Student: The target is the DUF4174 domain-containing protein from Nonlabens ponticola.

Target sequence: MKSILQTSLFFIFLITSSMTNAQSIEKHEWKERVLLIMEKESESSNTEKQIDLLLDNANGLKERQLVTYVISEKQAQKLDRANGKLVKTTNSDHLFYRYNKGNADFKVILIGLDGTVKNKYLEPVSTKKLFTIIDGMPMRKAEIKKGN

Starting minibinder: SPTPEELAALKADLRALVEEFLRAFGGPFTPEFIRRVNVSLAEYRALFAAMKEIFRQHGLDPANLGEILGIHVEDGPADNEEIRRFLLQLWKAL

Computed backbone of the complex, before any changes:
């Protein structure tokens, strides 16, 4: 019984993997948590503020494996938390349209390790608030308990 | 967002998936069996990936799985008891 299930789950996993391209943020699933910063206008003051808040605690981002992207209609950029620079990256699944259907001027989305949306914000959010949410998650509590 | 008919069709496919999953462990999709089943994290992640694929087949974004099903989905369970709690949430939602 169980070895038949393992074979069936293996085939389901193989089918899912072959049908899912290495998309820009799905590659993070079960590896990193993702923060998406949506902006309609390039170099918005809210985006600048959000990046400054994150960089003030870059070690906290690293500890929680939180990767950050700035997304507009034109491009997706990954935040290098070590130097504060935005590096252009692939936008193969059109992340702005996928995650900003309401077309907000500014939005922040927290995506968990399982790849699902956990929280949304329409204004800059502090690392204290983000880390409180992340630190309350089962996988984060287990990481902390094991000294990870 | 899905209409009531679209949501019902999605739930029917998800229920069938979870029923088949639990049948391989020797039991039905019921709270009584869920409370005693032993599921590894790897088996949970495979089930969750299959659920996401069903969402995609219905034209729905699996990133919104919790909102669409009306369940609370954390980063995922860290142990077997949390997997059982997730399965109980599915039983209530599906």
């Amino acid at each position: 019984m169980k070895s038949i299930l393992q074979t069936s789950l293996f085939f389901i996993f193989l089918i899912t993997s072959s049908m899912t391209n290495a998309q820009s943020i799905e590659k993070h699933e079960w590896k990193e948590r993702v923060l998406l910063i949506m902006e309609k206008e390039s170099e918005s003051s809210n985006t600048e503020k959000q990046i400054d808040l994150l960089l003030d605690n870059a070690n906290g981002l690293k500890e929680r494996q939180l990767v950050t992207y700035v997304i507009s209609e034109k491009q997706a950029q990954k935040l290098d938390r070590a130097n504060g620079k935005l590096v252009k990256t692939t936008n193969s699944d059109h992340l702005f349209y996928r995650y900003n259907k309401g077309n907000a001027d500014f939005k922040v989305i927290l995506i968990g390790l399982d790849g699902t949306v956990k929280n949304k914000y329409l204004e800059p959010v502090s690392t204290k608030k983000l880390f409180t949410i992340i630190d309350g998650m089962p996988m984060r509590k287990a990481e902390i308990k094991k000294g990870n | 967002s899905p209409t009531p008919e679209e949501l019902a069709a999605l739930k029917a496919d998800l229920r069938a998936l979870v029923e088949e999953f639990l049948r391989a462990f020797g039991g039905p999709f019921t709270p009584e069996f869920i409370r005693r089943v032993n599921v590894s994290l790897a088996e949970y992640r495979a089930l969750f990936a299959a659920m996401k694929e069903i969402f995609r087949q219905h034209g729905l974004d699996p990133a919104n799985l919790g909102e669409i099903l009306g369940i609370h989905v954390e980063d995922g369970p860290a142990d077997n008891e949390e997997i059982r709690r997730f399965l109980l949430q599915l039983w209530k939602a599906l």

Tutor: The structures are computed rather than measured, so every effect on binding is a prediction.

Student: What does E82→D do in the binder's fifth helix?

Tutor: It brings a large predicted gain and becomes the best design so far. Both side chains rest against target P138, so the contacts don't explain the advantage of the shorter acid.

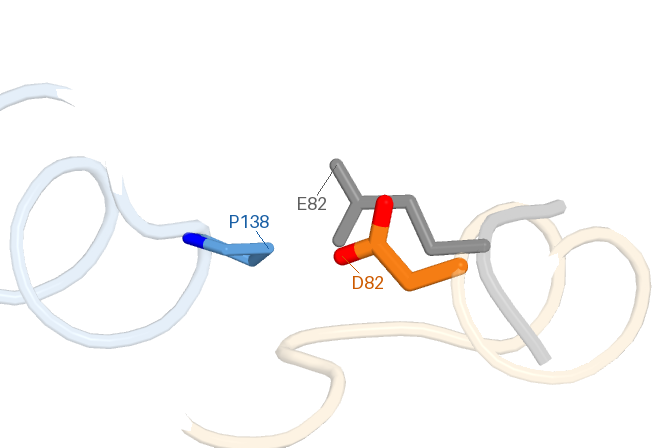
Binder E82→D beside target P138, with the old side chain gray, the new one orange and target residues blue. The close-ups each come from a single predicted structure, whose polar contacts are dashed; the text counts only contacts that most of the models share.

Student: Keeping D82, what about F48→N in helix 3 with D75→W in a loop?

Tutor: Predicted affinity falls. F48 packs against target D114 and T116, whereas asparagine only grazes E29, W30 and D114. D75 forms a salt bridge with target R33, hydrogen-bonds to the L113 backbone and touches G112 and M137; tryptophan just leans on D114. Binder E74 also loses its backbone hydrogen bond to target K118. Either substitution could be responsible.

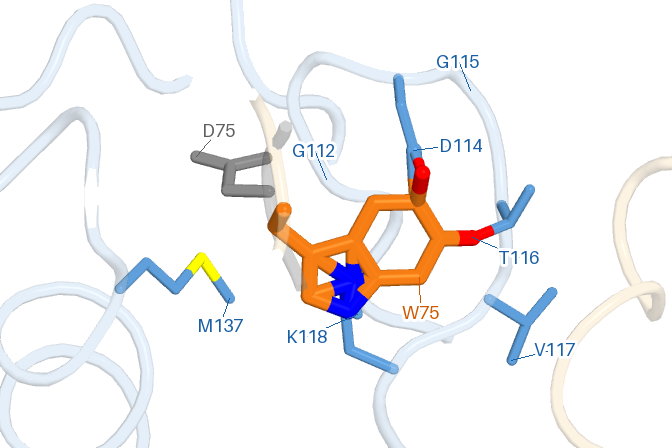
D75→W near target D114, K118 and M137.

Student: And D75→K alone?

Tutor: The predicted loss is large, with no reliable bound arrangement. Lysine puts a positive charge where aspartate pairs with target R33, so repulsion is a plausible cause.

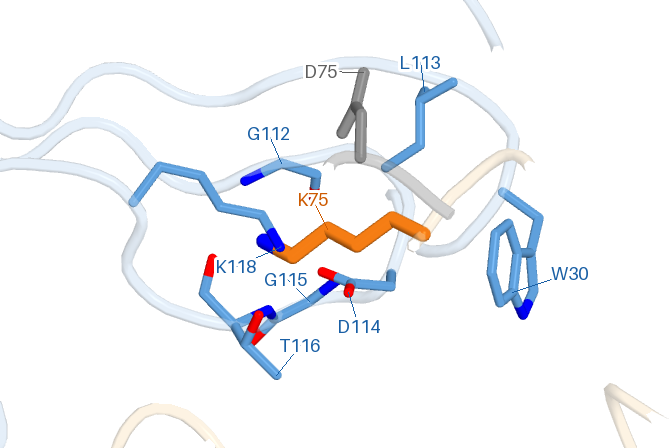
D75→K laid onto the earlier pose, near target L113, D114 and K118.

Student: Suppose D75→M comes with L17→W in helix 1?

Tutor: Predicted affinity is essentially unchanged, so neither is kept. Neither residue at binder position 17 makes steady target contact. Methionine gives up the R33 salt bridge, and E74's bond to K118 goes too, but it nestles against target G112, L113, K118 and M137. Flexible, nonpolar packing may compensate.

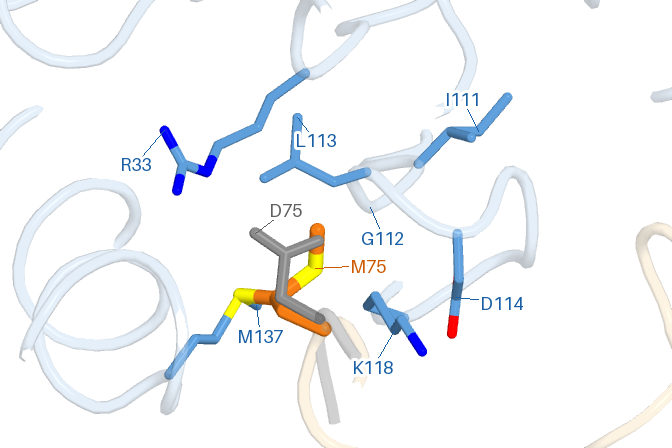
D75→M among target R33, L113, K118 and M137.

Student: How does D75→L fare with K52→Y in helix 3?

Tutor: The predicted effect is strongly negative, and the binder's placement becomes uncertain. K52 normally pairs with target E29 and hydrogen-bonds to the D114 backbone. These substitutions remove the charges behind both the E29 and R33 salt bridges, and their effects can't be separated.

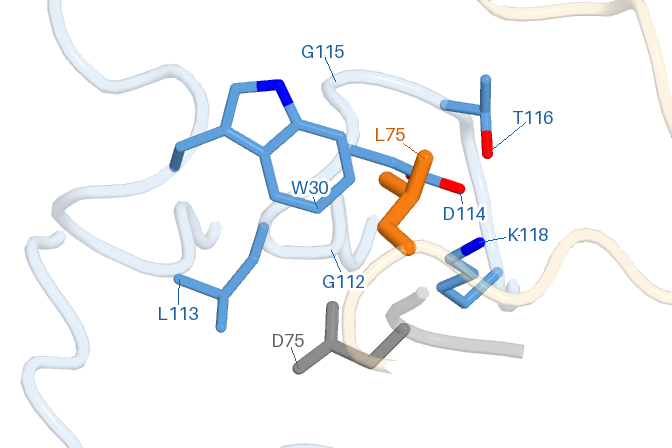
D75→L laid onto the earlier pose, near target G112, L113 and D114.

Student: What about R45→D with E53→L, both in helix 3?

Tutor: Predicted affinity falls sharply, leaving no dependable docking. In the best design so far, R45 lies against target W30 and E53 against target S17. A short acid may cover the tryptophan ring poorly, but leucine could also contribute.

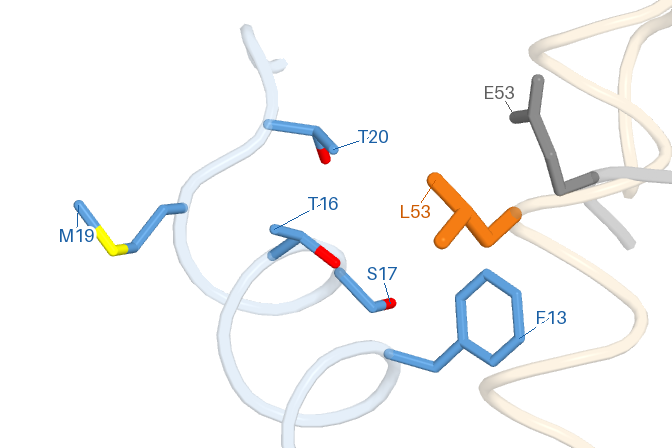
E53→L near target F13, T16 and S17.

Student: What happens with R56→K in helix 3 plus D75→E?

Tutor: There is a large predicted loss and no convincing bound position, although both charges are preserved. Binder R56 has no steady target contact, so glutamate's extra length may fit poorly near target R33, but this pair doesn't isolate that.

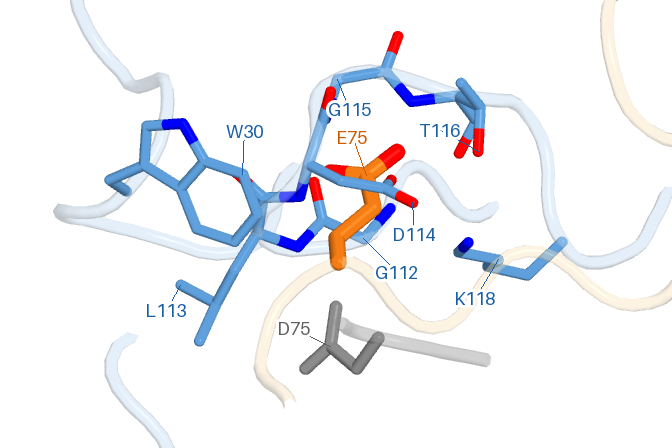
D75→E laid onto the earlier pose, near target L113, D114 and K118.

Student: And D75→K together with D82→K?

Tutor: The predicted effect is again strongly negative, with no settled placement. The acids that meet target R33 and P138 both turn positive. D75→K alone already behaves this way, so we learn little about position 82.

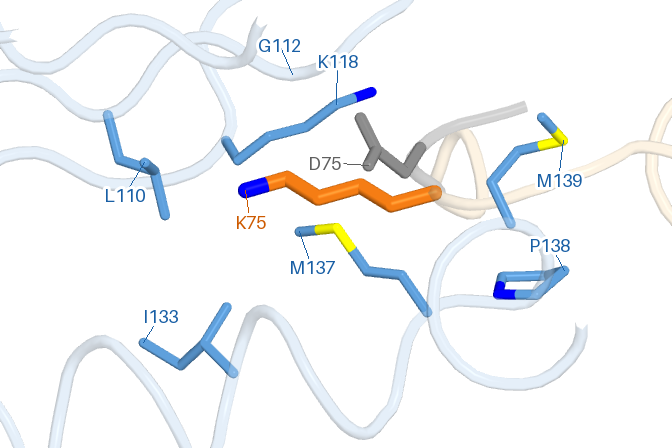
D75→K laid onto the earlier pose, near target K118, M137 and P138.

Student: What does R45→N do by itself?

Tutor: Predicted affinity falls steeply. Asparagine still touches target W30, but neighboring binder Y44 no longer does. Arginine's long, flat-ended side chain suits aromatic rings and may help hold this whole patch together.

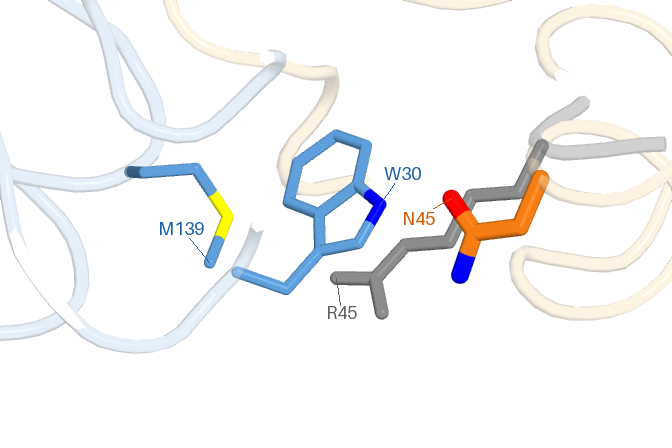
R45→N with target W30 and M139.

Student: How about L65→M and E67→Q in helix 4?

Tutor: They give a large predicted loss, and the model cannot place the binder with confidence. L65 only brushes target T116, while E67 forms a salt bridge with target K120. Neutralizing that acid is a likely cause, though methionine may share the blame.

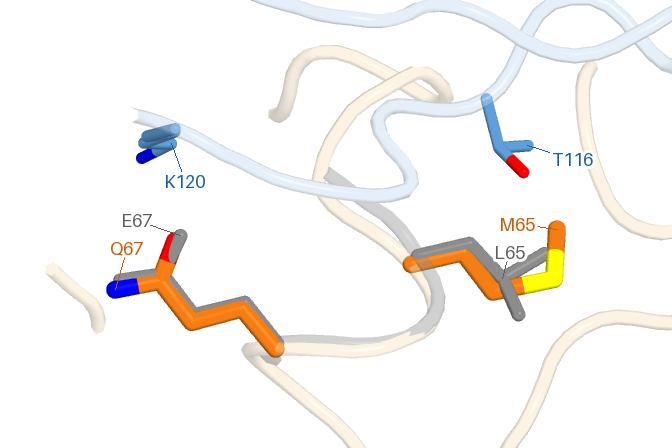
L65→M and E67→Q laid onto the earlier pose, near target T116 and K120.

Student: And the loop substitutions V73→P and E74→G?

Tutor: Predicted affinity rises, making this the best design so far. Proline loses valine's backbone hydrogen bond to target K118 and only skims D114, T116 and K118. Glycine keeps position 74's backbone bond to K118 but drops the P138 contact. Elsewhere, binder A24 now meets target T7. Rigid proline beside flexible glycine may suit the loop's shape, but neither can be credited alone.

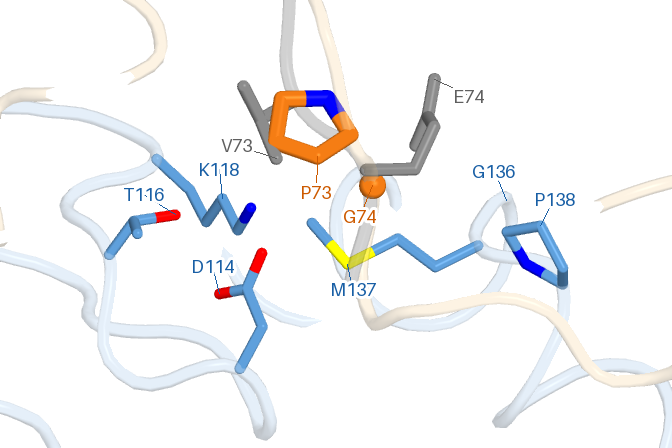
V73→P and E74→G near target T116, K118 and P138.

Student: Building on that variant, what does the loop substitution L60→Y do?

Tutor: The predicted effect is about neutral, and leucine stays. Neither side chain engages the target consistently.

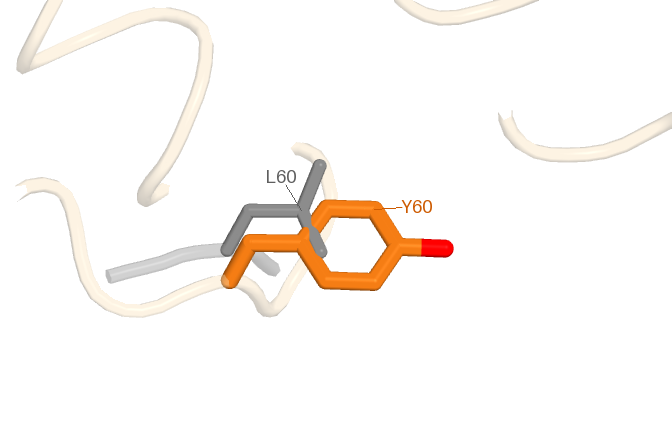
L60→Y, with no target residue close enough to draw.

Student: What about K52→R?

Tutor: This is a predicted loss. Arginine keeps both the salt bridge to target E29 and the hydrogen bond to the D114 backbone, so the contacts don't account for it. Lysine's smaller tip may simply fit better.

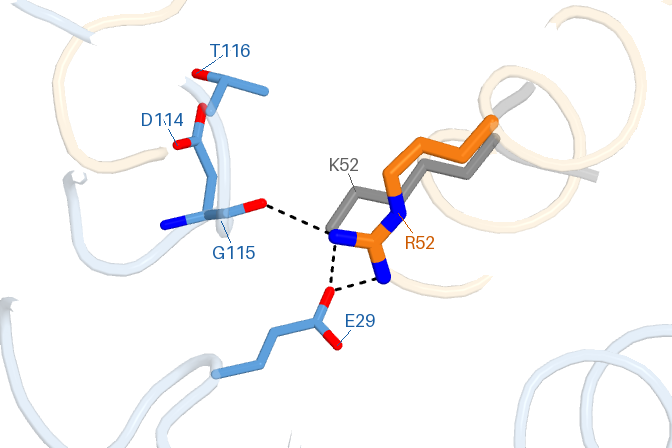
K52→R beside target E29 and D114.

Student: And E43→Q in helix 3?

Tutor: The predicted effect is positive, and this becomes the best design so far. The substitution removes a negative charge, but neither residue has steady target contact, so the reason is unclear.

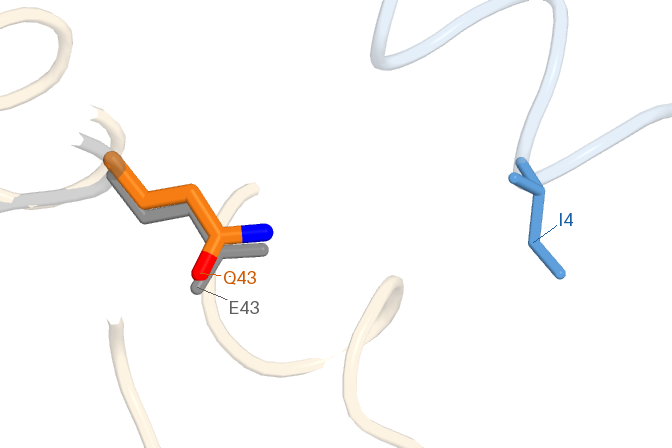
E43→Q near target I4.

Student: With Q43 in place, how do R45→D and the loop substitution A63→M fare?

Tutor: Predicted affinity falls a long way. Aspartate hardly reaches target W30. Methionine keeps alanine's contact with target Y99 and its backbone hydrogen bond to V117, and adds packing against V117. Given the result for R45→N, shortening position 45 is the likelier cause.

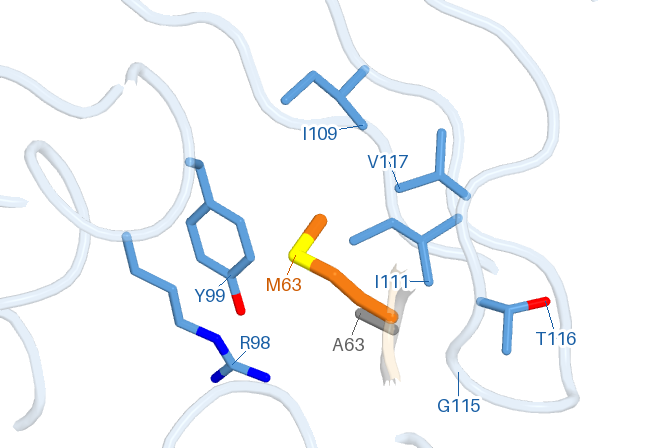
A63→M near target R98, Y99 and V117.

Student: What follows from K52→E?

Tutor: A large predicted loss, with no trustworthy bound arrangement. Glutamate would probably repel target E29, and it cannot donate lysine's hydrogen bond to the D114 backbone.

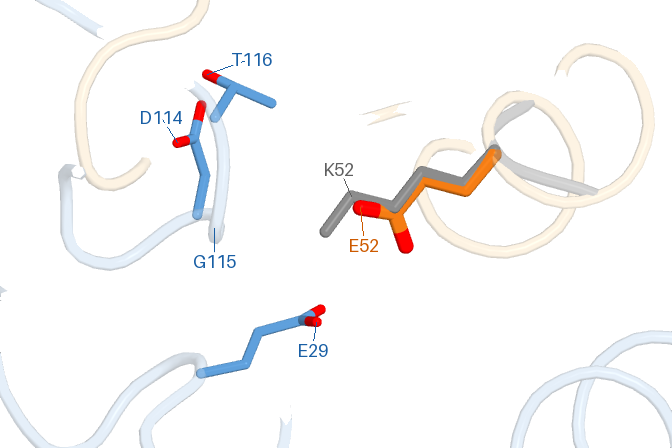
K52→E laid onto the earlier pose, near target E29 and D114.

Student: And L47→M in helix 3?

Tutor: Predicted affinity stays about level, so it isn't carried forward. Neither residue holds a target contact, and a new one between binder A78 and target M139 brings no clear benefit.

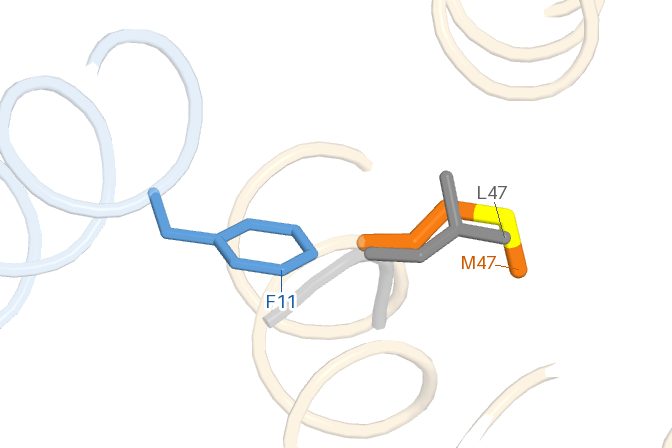
L47→M near target F11.

Student: What does F48→K do?

Tutor: The predicted effect is strongly negative. Lysine forms a salt bridge with target D114, and binder D75 gains a backbone hydrogen bond to that residue, but the ring's packing against D114 and T116 is gone. Broad nonpolar contact seems more valuable here than a charge pair, which also fits the loss in the F48→N variant.

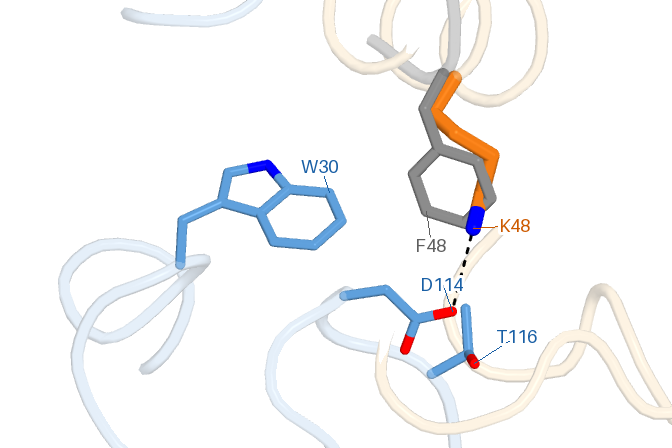
F48→K near target W30, D114 and T116.

Student: Which design is best overall?

Tutor: The one combining E43→Q, V73→P, E74→G and E82→D. It shows a large predicted gain over the start, and its interface is modeled with confidence.

Final sequence: SPTPEELAALKADLRALVEEFLRAFGGPFTPEFIRRVNVSLAQYRALFAAMKEIFRQHGLDPANLGEILGIHPGDGPADNEDIRRFLLQLWKAL

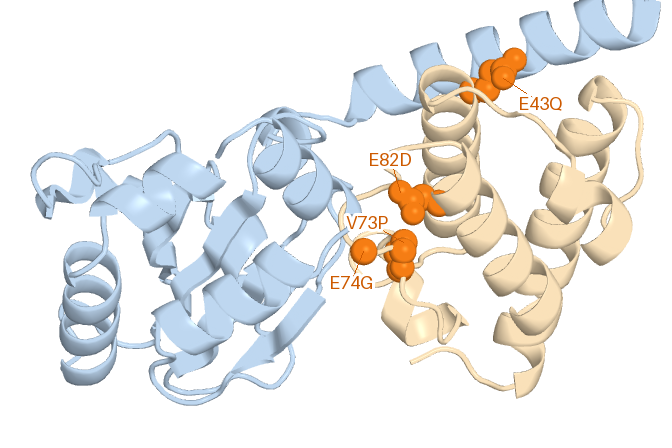
The final complex, with the target pale blue, the binder pale orange and side chains that differ from the start as orange spheres.

Student: So what does this target want from a binder?

Tutor: The predictions favor a third helix with Y44 and a long arginine at 45 against target W30, an aromatic ring at 48 over target D114 and T116, and lysine at 52 reaching target E29 and the D114 backbone.

They also favor acids facing the target's positive residues: binder D61 with R98, E67 with K120, and D75 with R33, though D61 is never varied and E67 never alone. In the final model, D75 also packs against target L113, M137 and M139 and hydrogen-bonds to the M139 backbone; methionine is its only replacement in a variant without a predicted loss.

Binder A63 and G74 make backbone hydrogen bonds to target V117 and K118, respectively. The predictions prefer proline and glycine together at 73 and 74, glutamine at 43, and the shorter acid at 82 beside target P138. They argue against shortening R45, trading F48 for a polar side chain, reversing the charge at 52 or 75, and even swapping K52 for arginine.